# Design review: a minibinder for a cyclic nucleotide-binding domain

The target was a cyclic nucleotide-binding domain-containing protein from Actinomycetota.

Target sequence: MRVEEEAARRTLDDVVAARKLVAALRTQRPPVEHRHSRTLPRATGATQHELSRIGLFATLAGETLHKLAQNMRREEIPAGASVVNEGEDGDRFYVVLSGMLTVSQASRGPQGVLRPGDYFGEVALAMNMPRTASVRALTPATVASCDRKTFDELVRHLFADDA

Starting binder: SELEKFIKEIKEVAKEQGYEKEFKDFLKELKSNPAFRRAFRTFQKYYKRFVKKNNGSKEARRLGLRFTINKFMLPARV

The predicted pose of the binder on its target:
């Protein structure tokens, strides 16, 4: 009974958070969109500052975090677009930099929402298996991803019991 | 059986982590949903391979069981 009430409360909080994030994204840079698209140099990866906000990475030394950032690929994902599909072979690990995404499984439908600071794709790499769920953008989203080599070198150990 | 052993291991880790209710719900889903059961058995194959590749180590088994719990037992958010 209290668990069901707690789950319902978390779901409502998630919807409220999603609406707040979408609203913030819509208002944060109307004039900047013109400058953003034409003048700013673009790294193909993430910045150390962006990664420092990811909870999974909280214990990484600055040098390691910098190296990770240099080896990540940044992707802009349109609302509704798929990032990973259940059953496909997967070789990239992802973190969410902005926007919101939904996680779903064919057997059970929607299973959750990913927000800035969340990660996904680790099970396929850690267990060397196909994707166990589909991830689709609910809003326009930005993700950073790395390949299996970078994951194995810099990230995998964070999933061990001691980490 | 191997399946019964795997489920017993999952139960013990779930109990340690406070997911006993989720484990009961997991068993109900496993019995009533063929697609879920197939996904679980496929995951079990990869779990066994992962543990074997890591020489049966306690650390590998524990990590694989935690991923199993996360994937098949934790409540969805919408």
């Amino acid at each position: 009974m209290r668990v069901e009430e707690e789950a319902a409360r978390r779901t409502l909080d998630d919807v409220v958070a999603a609406r707040k994030l979408v609203a913030a994204l819509r208002t944060q840079r109307p004039p900047v969109e013109h400058r953003h698209s034409r003048t700013l140099p673009r790294a193909t990866g993430a910045t150390q500052h962006e990664l420092s906000r990811i909870g999974l990475f909280a214990t990484l030394a600055g040098e390691t975090l910098h190296k990770l950032a240099q080896n990540m690929r940044r992707e802009e994902i349109p609302a509704g677009a798929s990032v990973v599909n259940e059953g496909e072979d997967g070789d990239r690990f992802y973190v969410v930099l902005s926007g919101m995404l939904t996680v779903s499984q064919a057997s059970r439908g929607p299973q959750g929402v990913l927000r800035p600071g969340d990660y996904f794709g680790e099970v396929a790499l850690a267990m060397n298996m196909p994707r166990t769920a589909s991830v689709r953008a609910l809003t326009p989203a930005t993700v950073a991803s790395c390949d299996r080599k970078t994951f194995d070198e810099l990230v995998r150990h964070l999933f061990a019991d001691d980490a | 059986s191997e399946l019964e052993k795997f489920i017993k291991e999952i139960k013990e880790v779930a109990k340690e982590q406070g997911y006993e209710k989720e484990f009961k719900d997991f068993l109900k889903e496993l019995k009533s949903n063929p697609a879920f059961r197939r996904a679980f058995r496929t995951f079990q194959k990869y779990y066994k391979r992962f543990v074997k590749k890591n020489n049966g180590s306690k650390e590998a088994r524990r990590l694989g069981l935690r991923f199993t719990i996360n994937k098949f037992m934790l409540p969805a958010r919408v």

All structures and outcomes described here were computed from models of the interface, not measured.

## Round 1

Substituting G to E at position 64, R to K at position 66 and F to E at position 72, all in binder helix 4, gave a predicted loss. R66 had formed a salt bridge with target D161, while G64 and F72 had grazed target M127 and R108, respectively. The variant could not be placed reliably, so the cause stayed unclear, and the starting design remained the incumbent.

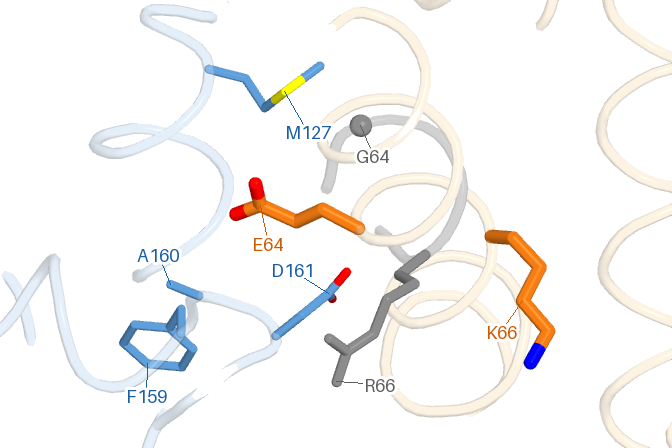
R to K at position 66 and G to E at position 64, overlaid on the earlier pose near target M127 and D161, with old side chains gray, new ones orange and target residues blue. The close-ups each come from a single predicted structure, whose polar contacts are dashed; the text counts only contacts that most of the models share.

## Round 2

In binder helix 3, A to I at position 35 and F to R at position 36 produced a predicted loss. A35 had rested against target S107, and F36 against target R108. No dependable pose emerged; crowding by isoleucine and repulsion between the arginines were both plausible causes.

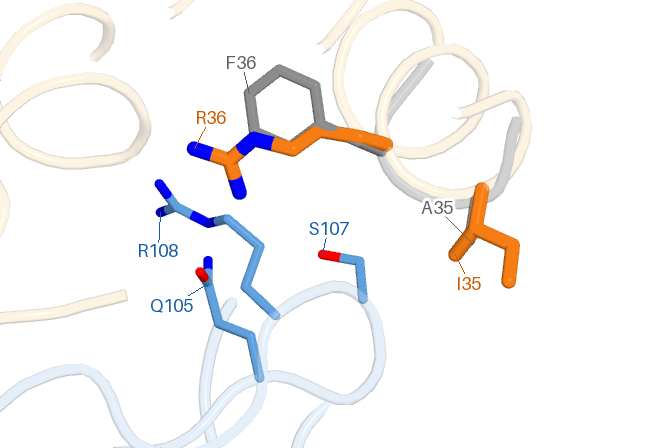
F to R at position 36 and A to I at position 35, overlaid on the earlier pose beside target S107 and R108.

## Round 3

R to K at position 61, in helix 4, brought a large predicted gain and became part of the incumbent. Neither side chain kept a steady contact with the target, and both were positively charged. The contacts did not explain the result.

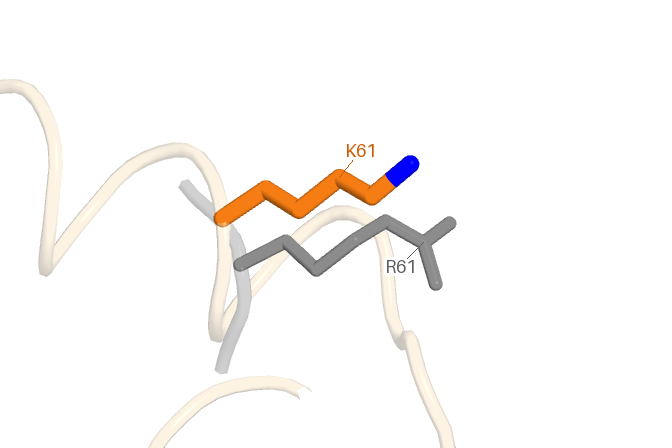
R to K at position 61, with no target residue near enough to draw.

## Round 4

Pairing A to E at position 35 with R to H at position 77 led to a large predicted loss. A35 had touched target S107, and R77, in the binder's tail loop, had made a salt bridge with target D14. Histidine, shorter and mostly neutral, would probably not preserve that bridge, though the variant's placement was too uncertain to tell.

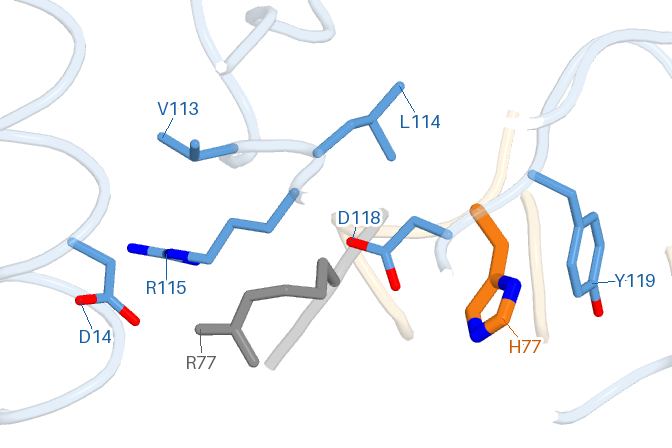
R to H at position 77, overlaid on the earlier pose near target D14, D118 and Y119.

## Round 5

With A to M at position 35 and Y to M at position 47, the predicted loss was large. In helix 3, A35 had met target S107 and Y47 had leaned on target M127. The variant found no convincing pose. Either added bulk by the serine or removal of the ring against M127 could have been responsible.

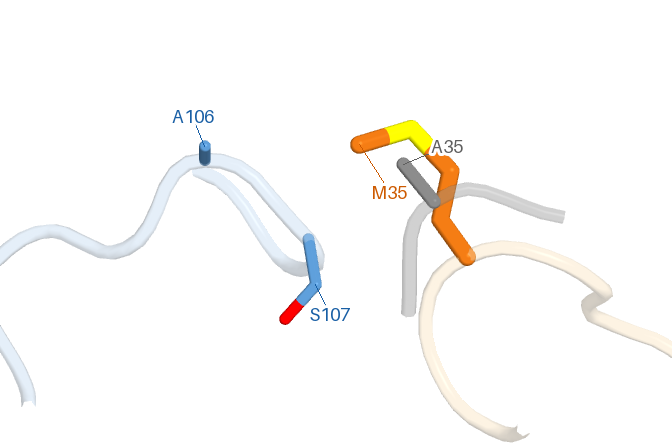
A to M at position 35, beside target A106 and S107.

## Round 6

E to Q at position 29, in helix 2, and L to A at position 63, in helix 4, caused a large predicted loss. E29 had lain against target R108, and L63 against target F159. The pair removed a complementary charge and shortened a hydrophobic side chain. Either may have mattered, and the new contacts could not be established.

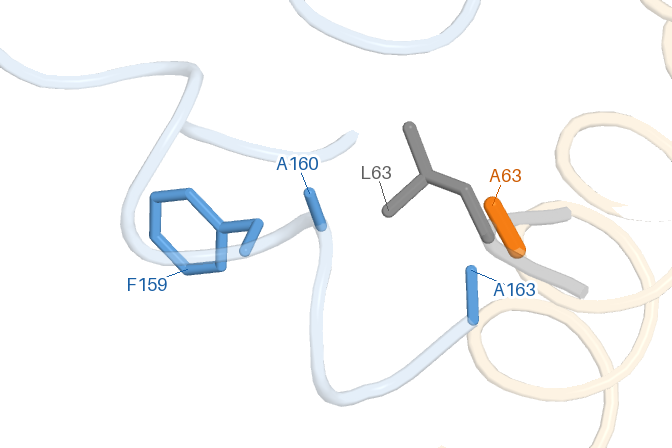
L to A at position 63, near target F159, A160 and A163.

## Round 7

On its own, R to H at position 77 gave a large predicted loss. No reliable pose remained, suggesting that the salt bridge to target D14 had helped hold this incumbent in place. This substitution could therefore account for round 4 without any harm from glutamate at binder position 35.

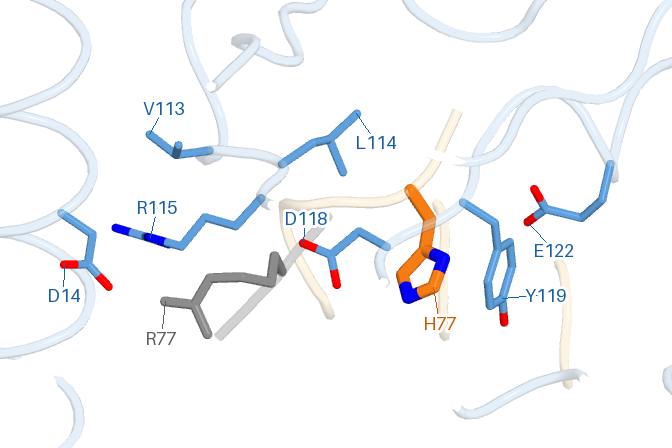
R to H at position 77, overlaid on the earlier pose near target D14, Y119 and E122.

## Round 8

A to H at position 35 and Y to L at position 46 together yielded a large predicted loss. A35 had contacted target S107, while Y46, also in helix 3, had covered the target loop residues M129 and P130. The variant's pose was unresolved. Leucine may have replaced the flat ring poorly, or histidine may have crowded the serine.

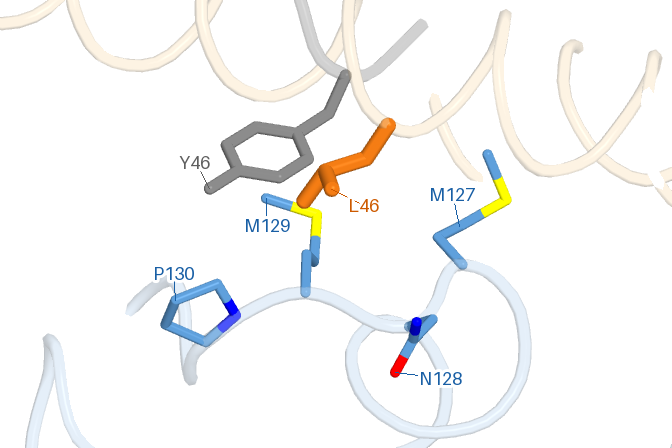
Y to L at position 46, beside target M129 and P130.

## Round 9

For F to H at position 43, the result was a large predicted loss. From helix 3, F43 had nestled among target V123, M127, M129 and T132, whereas the histidine variant could not be positioned with confidence. This mostly nonpolar patch apparently favored a hydrophobic ring over a smaller, polar one.

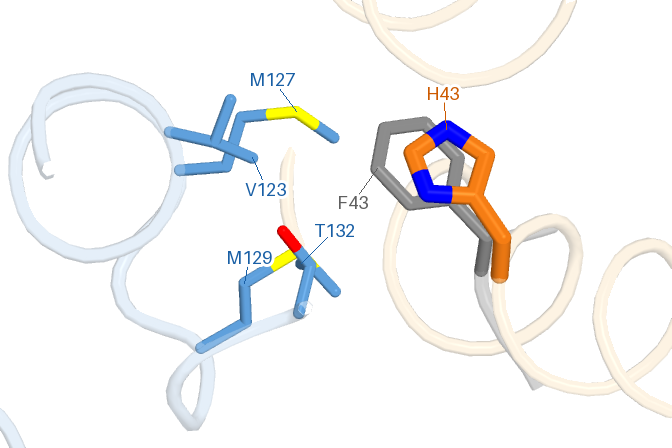
F to H at position 43, among target V123, M127, M129 and T132.

## Round 10

Combining F to L at position 36 with F to Y at position 67 resulted in a large predicted loss. L36 still met target R108, and Y67, in helix 4, retained target E122, V123, A126, M127 and F159 as neighbors, but the pose shifted. Target R108 gained a salt bridge with binder E29, and its backbone hydrogen bond moved from binder K71 to F72. Binder V78 replaced A76 against target V103. A hydroxyl in largely nonpolar surroundings may have been costly, though it was not tested alone.

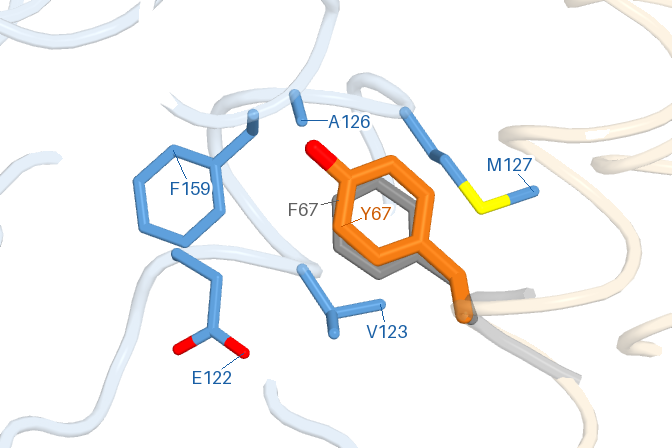
F to Y at position 67, among target E122, V123, A126, M127 and F159.

## Round 11

Y to F at position 46 and P to L at position 75 came out as a large predicted loss. Y46 had sat against target M129 and P130, and P75, in the tail, against target T11. No trustworthy pose was obtained. The missing hydroxyl or a more flexible tail could each have contributed.

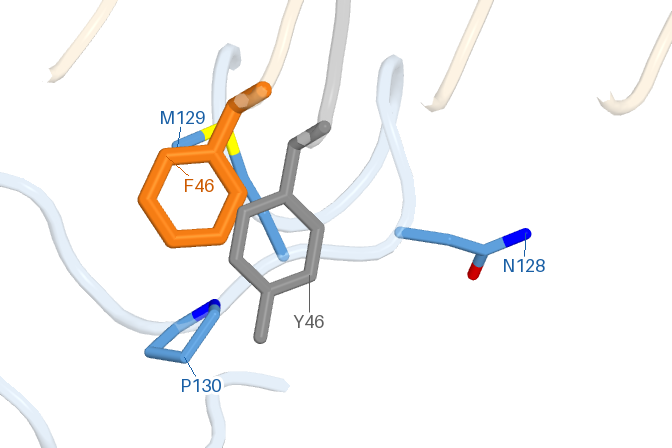
Y to F at position 46, near target N128, M129 and P130.

## Round 12

F to L at position 36 and V to A at position 78 delivered a predicted gain, and both were carried forward. L36 touched target S107 as well as R108. The terminal A78 settled against target V103, where valine had made no lasting contact, perhaps because the smaller side chain fitted more easily.

As in round 10, target R108 gained the salt bridge with binder E29 and switched its backbone hydrogen bond from binder K71 to F72. Since both rounds shared L36 and these changes, Y67 became the likelier cause of that earlier loss.

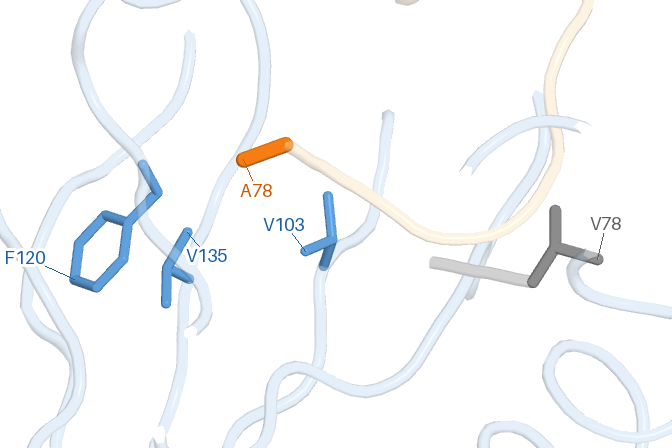
V to A at position 78, near target V103, F120 and V135, with the old binder overlaid on the new pose.

## Round 13

In the tail, L to G at position 74 and P to G at position 75 incurred a large predicted loss. P75 had brushed target T11, V15 and Q111, whereas G75 held no steady contact, and neither did either residue at position 74. Binder K71 picked up a contact with target Q105. Consecutive glycines may have left the tail too mobile.

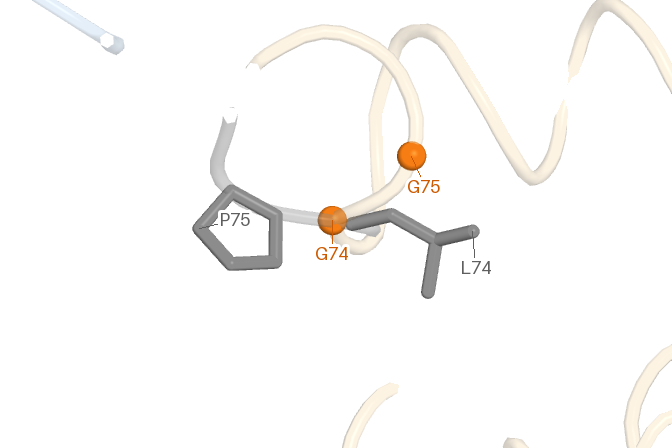
L to G at position 74 and P to G at position 75, with the old binder overlaid on the new pose and no target residue near enough to draw.

## Round 14

Applied to the current incumbent, R to H at position 77 registered a predicted loss. Here R77 had only skimmed target L114 and D118, and H77 lightly touched target Y119. The penalty was smaller than in round 7, possibly because no salt bridge to target D14 was at stake.

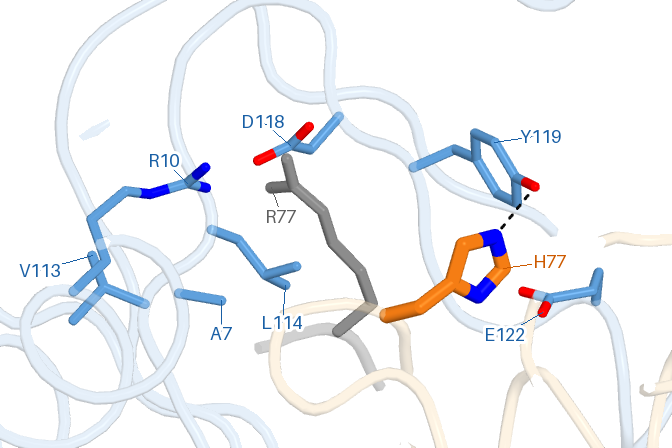
R to H at position 77, near target L114, D118 and Y119.

## Round 15

Q to F at position 17, in helix 1, and L to I at position 74 amounted to a predicted loss. Position 17 traded a marginal contact with target E4 for one with target D161, while position 74 still lacked a consistent partner. These faint contacts offered little explanation.

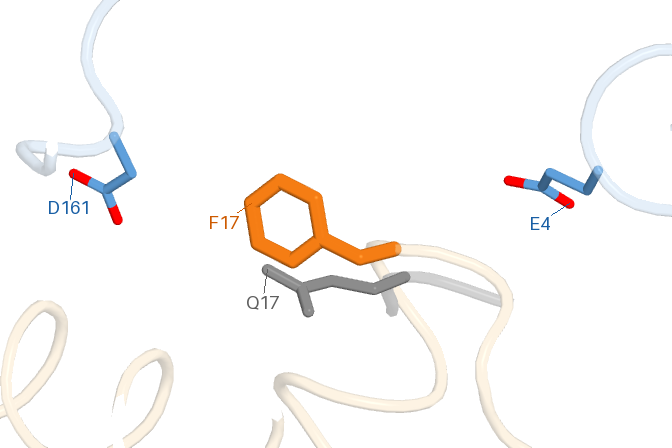
Q to F at position 17, near target E4 and D161.

## Round 16

When L to G at position 74 was made alone, a predicted loss followed. Neither residue engaged the target steadily, so leucine may have served to shape the tail. The larger loss in round 13 suggested that removing binder P75 had carried an additional cost.

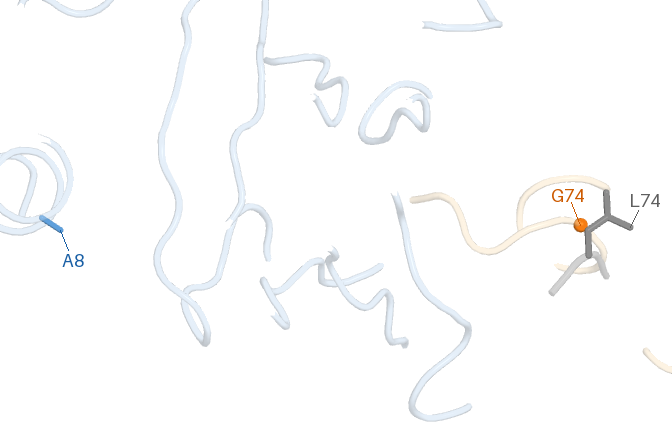
L to G at position 74, near target A8.

## Round 17

A to D at position 39, G to A at position 64 and K to A at position 71 produced a predicted gain, and all were kept. In helix 3, D39 turned a glancing contact with target S107 into a hydrogen bond, despite lying near the like charge of target E86. In helix 4, A64 rested against target M127, which glycine had only grazed. Position 71 gave up its hydrogen bond and packing with target T132 for a backbone hydrogen bond with target Q105 and contact with V123.

Elsewhere, binder E29 added packing against target R108, binder N70 a hydrogen bond with target E122, and binder P75 closer contact with target Q111. The alanines may have suited the nonpolar face of the target helix, but no substitution could be credited individually.

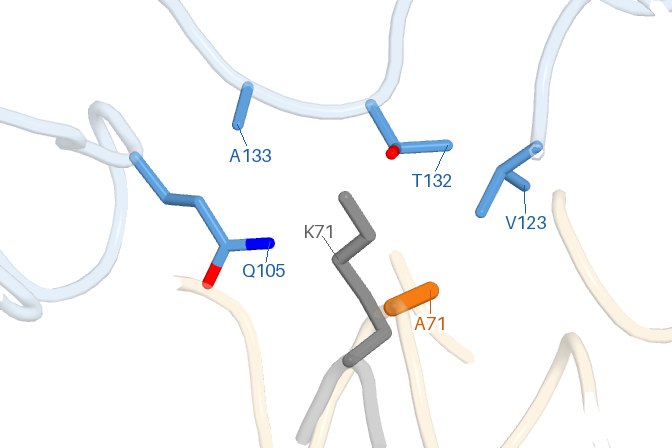
K to A at position 71, near target Q105, V123 and T132.

## What the predictions favored

The design from round 17 was the best overall, a large predicted gain over the start with a confidently modelled interface. Its new residues were L36, D39, K61, A64, A71 and A78.

Final binder: SELEKFIKEIKEVAKEQGYEKEFKDFLKELKSNPALRRDFRTFQKYYKRFVKKNNGSKEAKRLALRFTINAFMLPARA

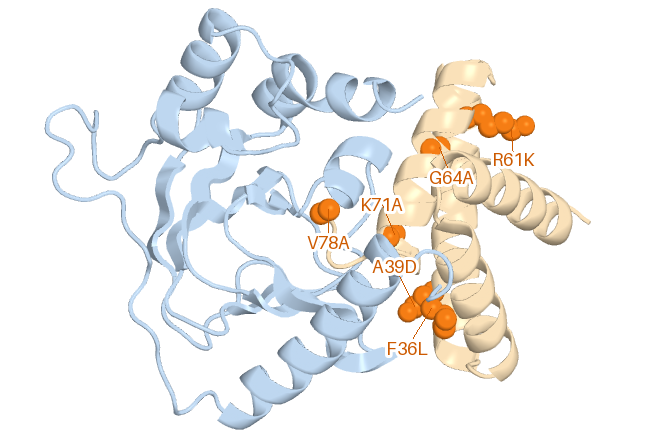
The final complex, with the target pale blue, the binder pale orange and side chains that differ from the start as orange spheres.

The predictions favored hydrophobic cover for target V123, A126, M127, M129, P130 and F159. Binder F43 and F67 were central, supported by rings at Y46 and F50, by L63, and by small side chains at A64 and A71. The case against added polarity was direct at position 43 and inferred at position 67.

Around target S107 and R108, the favored binder combined a small A35, a hydrophobic L36, an acidic E29 and hydrogen bonds from N33 and D39. Every larger residue tried at position 35, and arginine at position 36, accompanied a loss, though always alongside another substitution.

Lysine was preferred to arginine at binder position 61, for reasons the contacts did not reveal. In the tail, the predictions favored L74, a rigid P75 and a positively charged R77, which ended up against target Y119 and salt-bridged to target E122. They argued against glycines in this tail and histidine at position 77.